Client: The target is a bacterial DUF1836 domain-containing protein.

Target sequence: MEELLDLKQRLEGQRPASWQELPDIALYMDQIISYMPRQLIHFDEGEALTSAMVNNYIKEGLVPRADGKRYGPIHLGYLTAVSALKKILSVRDTGILLAAGQARNKTPEELYTYFCAALDRALADTADTIDENATREDLPRLALDLALRSYANQLACARILDILQPPHSESPKKGKK

Starting minibinder sequence: MKDKDTSGFTLEQKRKYNLLLALYYAYLRNGAKNAPEESKEELVELMREFGFSEEEIKFILSQ

Predicted starting complex, target first:
């Protein structure tokens, strides 16, 4: 099917700009919002980044504060990672994962480059599961297989994040009453 | 605006082109009355650098 070929090709080829390709001058909020759709794969326009979302990410500590109402490559890198991760993780879990990444990747460039490499492998692996020769009759099975693989991966990810930083509910000895 | 093939660009050219895209689409979304003057001048310079026509430049400035 042409639609499956298109899906496979986008998963194989569409990637965030590398650190060296990011706009490297200070940008206003509306400029970063207008740029961000190019960083991730979109099939519809239902979840465009808004200024309210960016401000919430900053308030939640997921994205650094602006520098005099200006944003640069550091902000674009964090926004790219947060925009992808927030589709599948809570605010808390996204924060744990970013903190773990910062502990291993000492600079924003190193963290972003690691994220992009991991995303590239994940998208390529998913593309390899797409049979572009499948027919319409195969689509329900293909969708279920992908959905259940996503469920399994998210389940494992959540458990690993709990091991890294146990939630309050795993501290019953606190005398929380 | 027609997207250009960037596969042959240097890293510096790709960076400038991504800046052009950020400015261009922010300008389209917000319109001329809300655009900072320094962003407008930067946009025009980048559009000329990447070979956009004066007609295309006039179009975006009229928005």
């Amino acid at each position: 099917m042409e639609e499956l070929l298109d899906l496979k090709q986008r998963l194989e080829g569409q990637r965030p700009a590398s650190w060296q390709e990011l706009p490297d001058i200070a940008l206003y909020m509306d400029q970063i919002i207008s740029y961000m759709p190019r960083q991730l794969i979109h099939f519809d326009e239902g979840e465009a980044l808004t200024s309210a979302m960016v401000n919430n990410y900053i308030k939640e500590g997921l994205v650094p504060r602006a520098d005099g109402k200006r944003y640069g490559p550091i902000h674009l890198g964090y926004l790219t990672a947060v925009s992808a991760l927030k589709k599948i993780l809570s605010v808390r879990d996204t924060g744990i994962l970013l903190a773990a990444g910062q502990a291993r990747n000492k600079t924003p460039e190193e963290l972003y480059t690691y994220f992009c490499a991991a995303l590239d492998r994940a998208l390529a692996d998913t593309a390899d599961t797409i049979d572009e020769n499948a027919t319409r009759e195969d689509l329900p099975r293909l969708a279920l297989d992908l959905a259940l693989r996503s469920y399994a991966n998210q389940l494992a990810c959540a458990r690993i994040l709990d091991i890294l930083q146990p939630p309050h509910s795993e501290s019953p000895k606190k005398g929380k009453k | 605006m027609k997207d250009k093939d960037t596969s042959g660009f240097t890293l510096e050219q790709k960076r400038k082109y991504n800046l052009l895209l950020a400015l261009y689409y922010a300008y389209l979304r917000n319109g001329a009355k809300n655009a900072p003057e320094e962003s407008k001048e930067e946009l025009v310079e980048l559009m000329r650098e990447f070979g956009f026509s004066e007609e295309e430049i006039k179009f975006i400035l009229s928005q």

Consultant: All structures and binding effects here are computed predictions, not experimental measurements.

Client: The first step is N18L. What does that replacement do?

Consultant: Binder Asn18, in helix 1, hydrogen-bonds to the backbone of target Glu21 and rests against target Pro23 and Tyr35. The predicted effect is strongly negative, and the variant has no reliable bound arrangement. Leucine is similar in size but lacks the amide, so the missing hydrogen bond is a likely cause. The starting design remains the running best.

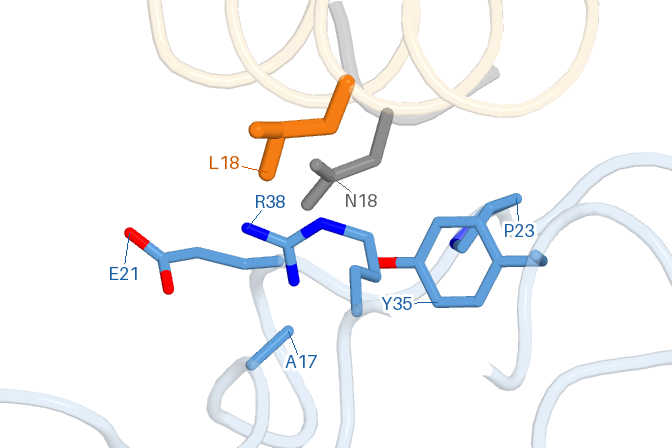
N18L near target Glu21, Pro23 and Tyr35, with the old side chain in gray, the new one in orange and target residues in blue. Each close-up shows one of several predicted models, with close polar atoms joined by dashes; the text goes by what most predictions agree on, which may be fewer bonds.

Client: What about R15Y, in the same helix?

Consultant: Binder Arg15 lies against target Glu21 and Asp24, forming a salt bridge with the latter. In silico, this variant underperforms the start by a wide margin and is dropped. It cannot be placed with confidence, probably because neutral tyrosine cannot supply the positive charge that suits this acidic patch.

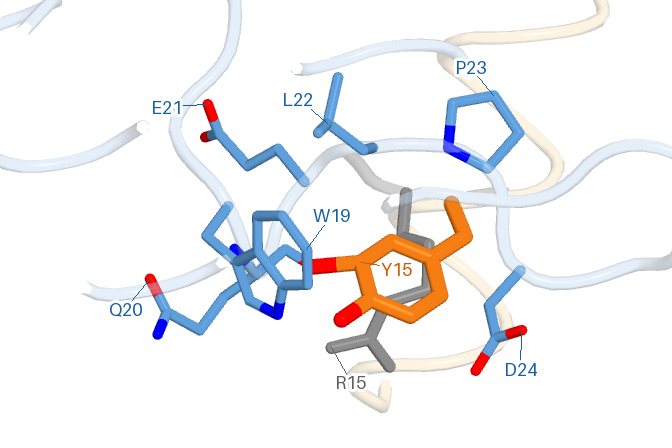
R15Y beside target Gln20, Glu21 and Asp24.

Client: How does E42I, in helix 2, fare?

Consultant: Binder Glu42 has no consistent contact with the target. The predicted effect is positive, so E42I enters the running best. The new isoleucine just grazes target Ile25, and a nonpolar side chain plausibly suits that neighbor better than a charged one.

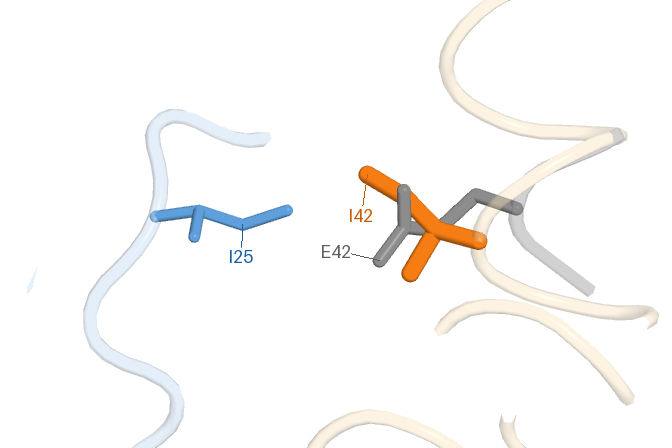
E42I next to target Ile25.

Client: On that background, what happens with L21D and S39N together?

Consultant: Binder Leu21, in helix 1, leans on target Arg38, while binder Ser39, in helix 2, hydrogen-bonds to target Gln31. The pair badly underperforms the running best in silico and is not kept. No dependable complex emerges. Aspartate might seem a natural partner for arginine, but it gives up leucine's nonpolar surface, and asparagine may be too long for serine's hydrogen bond. Either could be responsible.

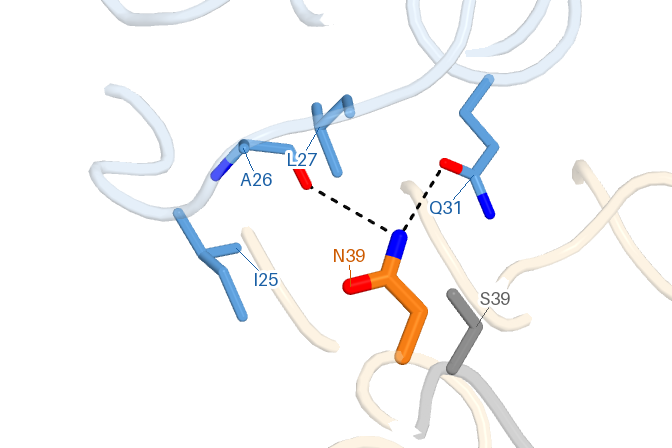
S39N with target Ile25, Leu27 and Gln31.

Client: And R15L combined with S39T?

Consultant: These replace the binder's salt bridge partner for target Asp24 and its hydrogen bond partner for target Gln31. The predicted effect is sharply negative, leaving the binding mode uncertain and the running best unchanged. Losing arginine's charge would fit the R15Y result, though threonine's extra methyl group could also contribute.

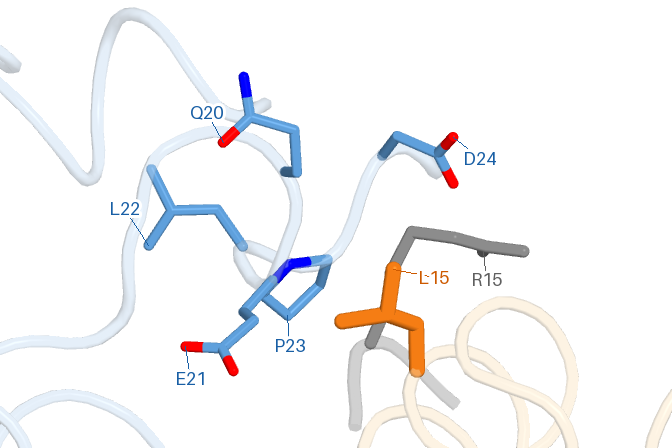
R15L near target Glu21, Pro23 and Asp24.

Client: The next step pairs K14A with A26L, both in helix 1.

Consultant: Binder Lys14 lies along target Glu21 and forms a salt bridge with it. Binder Ala26 sits against target Gln31, with its backbone hydrogen-bonded to target Ser34. This variant underperforms heavily in silico, so neither replacement stays. It has no trustworthy placement on the target. A lost charge pair, crowding by leucine, or both could account for that.

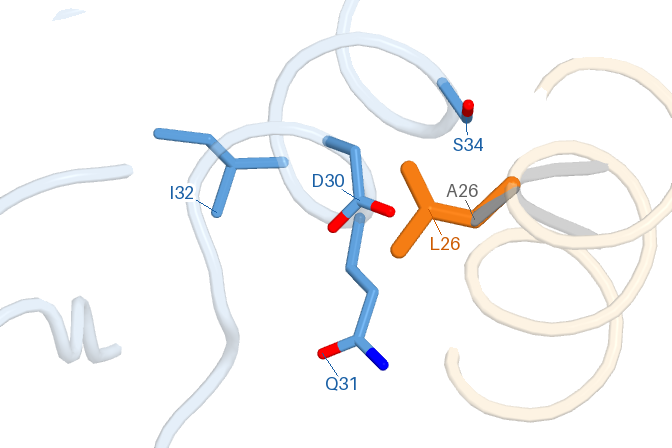
A26L laid onto the earlier design's pose, with target Asp30, Gln31 and Ser34.

Client: What do D3E and L11V do together?

Consultant: Binder Asp3, in the opening loop, only brushes target Arg38, and binder Leu11, in helix 1, contacts target Gln20 and Glu21. The pair outperforms the running best in silico, and both are carried forward. Binder Glu3 now forms a salt bridge with target Arg38, presumably through its longer reach, while Val11 keeps only the Gln20 contact. Elsewhere, binder Asn30 loses its hydrogen bond to target Asp30. The gain cannot be assigned to either replacement alone.

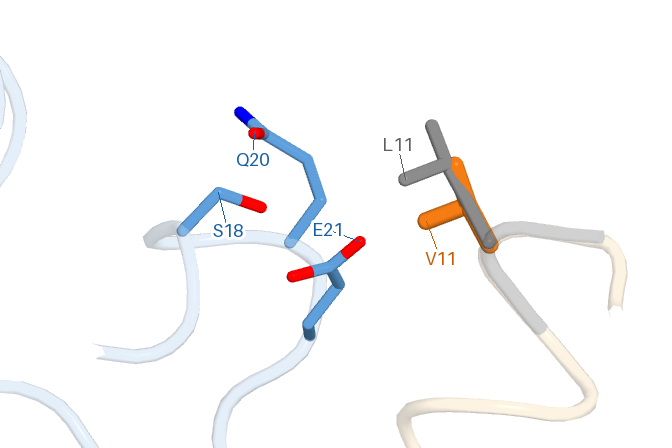
L11V beside target Ser18, Gln20 and Glu21.

Client: What about Y27V?

Consultant: Binder Tyr27, in helix 1, makes no lasting contact with the target. The predicted effect is positive, and Y27V joins the running best. Valine makes no lasting contact either, but the hydrogen bond from binder Asn30 to target Asp30 returns. The benefit may be indirect, with the smaller side chain letting this part of the helix settle differently.

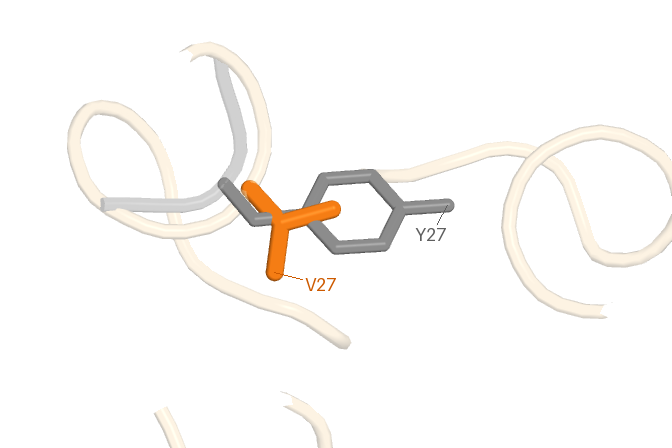
Y27V, with no target residue close enough to be drawn.

Client: Back in the opening loop, how does E3W do?

Consultant: Binder Glu3 holds the salt bridge to target Arg38. Tryptophan has a large negative predicted effect, so glutamate stays. The new side chain finds no stable target contact, although binder Asn18 gains a hydrogen bond to target Arg38. The bridge is gone, but that need not be the cause: a bulky nonpolar ring may simply suit this loop poorly.

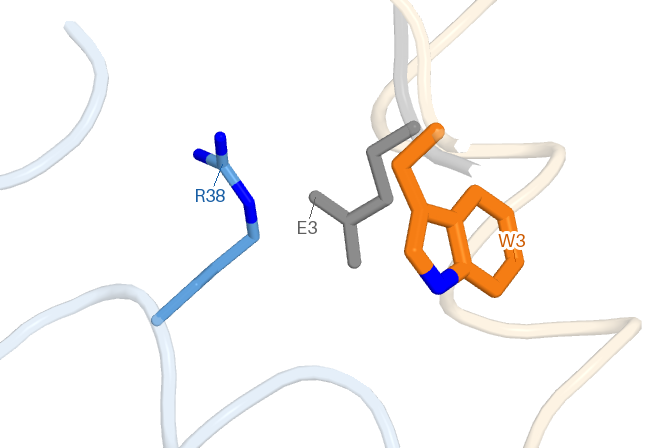
E3W with target Arg38.

Client: Suppose R15Y is made again, now in the current running best?

Consultant: Binder Arg15 still touches target Glu21 and pairs with target Asp24. Once more the variant greatly underperforms in silico and is set aside, with no credible bound structure. The replacements gathered elsewhere apparently do not make up for losing this arginine.

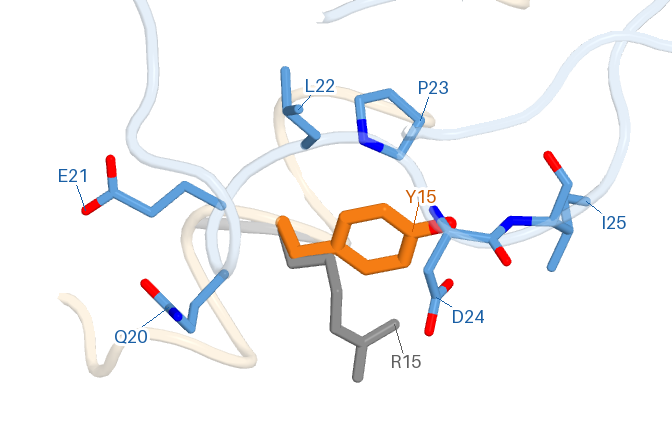
R15Y laid onto the earlier design's pose, near target Gln20, Glu21 and Asp24.

Client: What comes of E3M with E38G?

Consultant: Binder Glu3 pairs with target Arg38, while binder Glu38, in helix 2, has only a glancing contact with target Arg70. The predicted effect is strongly negative, and both are discarded. The complex is too uncertain to show new contacts. Glycine may loosen the helix, and nonpolar methionine may be a poor fit for the loop, but this step cannot separate the two.

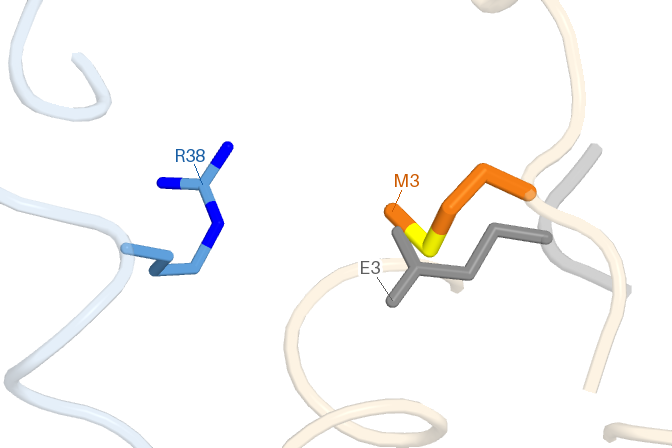
E3M near target Arg38.

Client: And L23I with E38Y?

Consultant: Binder Leu23, in helix 1, rests on target Gln31, and binder Glu38 still skims target Arg70. This pair underperforms in silico, though less severely, and the running best holds. Binder Ile23 hardly reaches Gln31, binder Tyr38 only brushes target Ile25 and Ala26, and the backbone of binder Ala22 gains a hydrogen bond to target Ser34. Looser packing at Gln31 is a possible reason, though the tyrosine may share the blame.

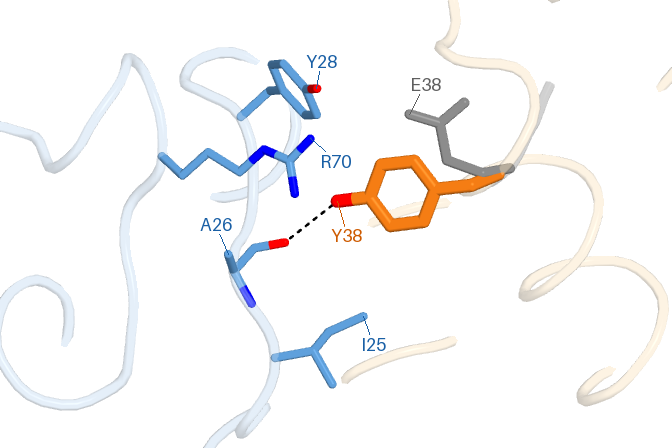
E38Y among target Ile25, Ala26, Tyr28 and Arg70.

Client: What does L19T do in helix 1?

Consultant: Binder Leu19 sits against target Pro23 and Ile25. The threonine variant outperforms it in silico and becomes the running best. Thr19 keeps only the Ile25 contact, and binder Ile42 now also settles against that target residue. The smaller side chain may make room for helix 2 to come closer.

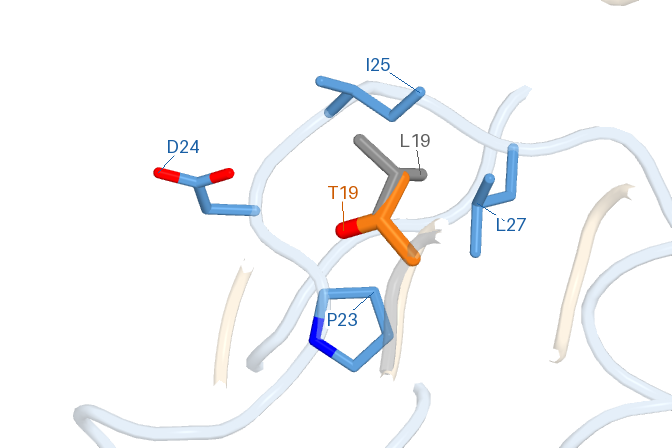
L19T beside target Pro23, Ile25 and Leu27.

Client: How about T10S together with L21M?

Consultant: Binder Thr10, in the loop before helix 1, has no regular target contact, and binder Leu21 lies against target Arg38. The predicted effect is roughly neutral, so neither is adopted. Ser10 likewise has no partner, while Met21 preserves the contact with Arg38. Methionine seems able to offer much the same nonpolar surface as leucine.

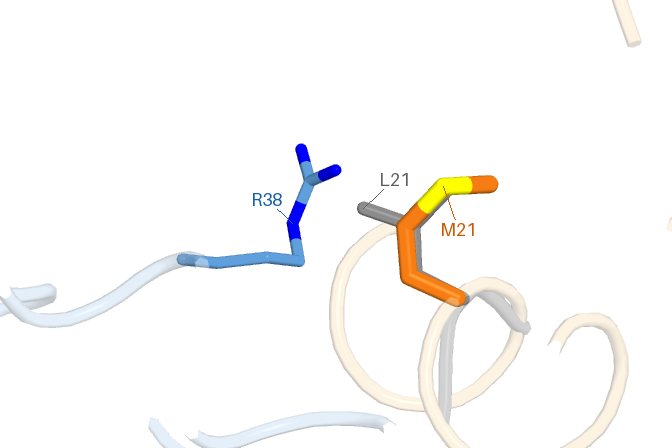
L21M next to target Arg38.

Client: What happens with the charge reversal E3R?

Consultant: Binder Glu3 still has its salt bridge to target Arg38. In silico the variant performs about level with the running best, which keeps glutamate. Arg3 makes no persistent target contact, and binder Asn18 gains a hydrogen bond to target Arg38. E3W shows the same contact changes, so contacts do not explain the different outcomes. The bridge appears dispensable here, and a polar side chain may matter more, although the backgrounds also differ by L19T.

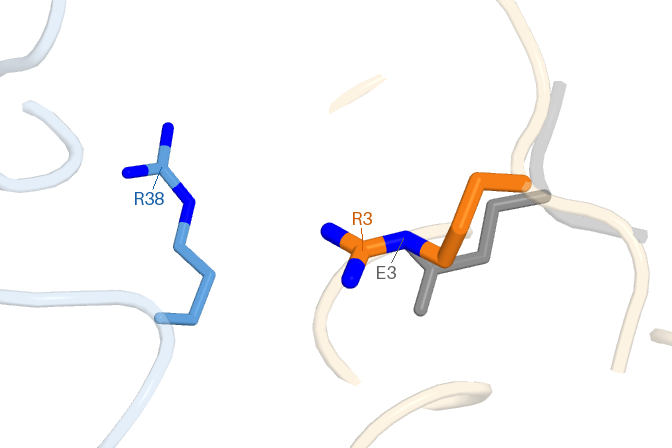
E3R with target Arg38.

Client: And A22E?

Consultant: Binder Ala22, in helix 1, nestles against target Tyr35. The predicted effect is severely negative, so alanine stays. No convincing bound arrangement remains, probably because glutamate forces both bulk and charge into a space suited to a methyl group.

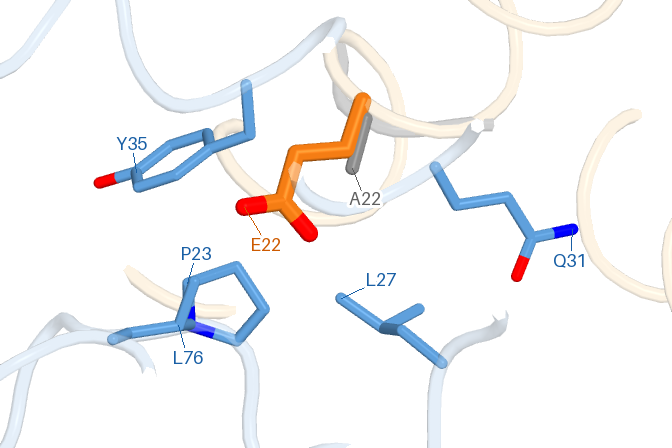
A22E laid onto the earlier design's pose, with target Pro23, Leu27, Gln31 and Tyr35.

Client: Which design comes out best overall?

Consultant: The one carrying D3E, L11V, L19T, Y27V and E42I. It far outperforms the start in silico, and its interface is predicted with confidence.

Final sequence: MKEKDTSGFTVEQKRKYNTLLALYYAVLRNGAKNAPEESKEILVELMREFGFSEEEIKFILSQ

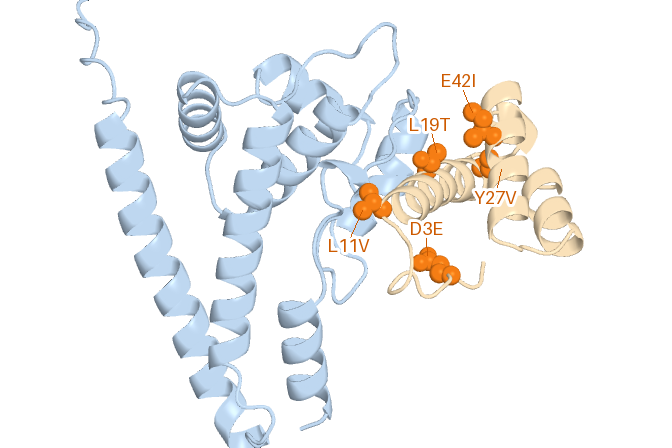
The whole final complex, with the target in pale blue, the binder in pale orange and side chains that differ from the start as orange spheres.

Client: So what does this target want from a binder?

Consultant: The predictions favor an interface carried mainly by binder helix 1. Single replacements make the clearest case for three binder residues: positively charged Arg15 against target Asp24, the amide of Asn18 at the backbone of target Glu21, and small Ala22 against target Tyr35.

They also favor compact Thr19 and nonpolar Ile42 in the binder, which share target Ile25, and valine over tyrosine at binder position 27, off the contact surface.

Paired replacements give less direct support for the rest. Binder Lys14 supplies a positive charge for target Glu21, binder Val11 rests on target Gln20, and leucine or methionine at binder position 21 covers target Arg38. Binder Leu23, small Ala26 and hydrogen-bonding Ser39 gather around target Gln31. Binder position 3 accepts a long polar side chain of either charge.

In the binder, the predictions argue against trading Arg15 for an uncharged residue, making position 18 nonpolar, putting a larger charged side chain at position 22, or placing tryptophan at position 3.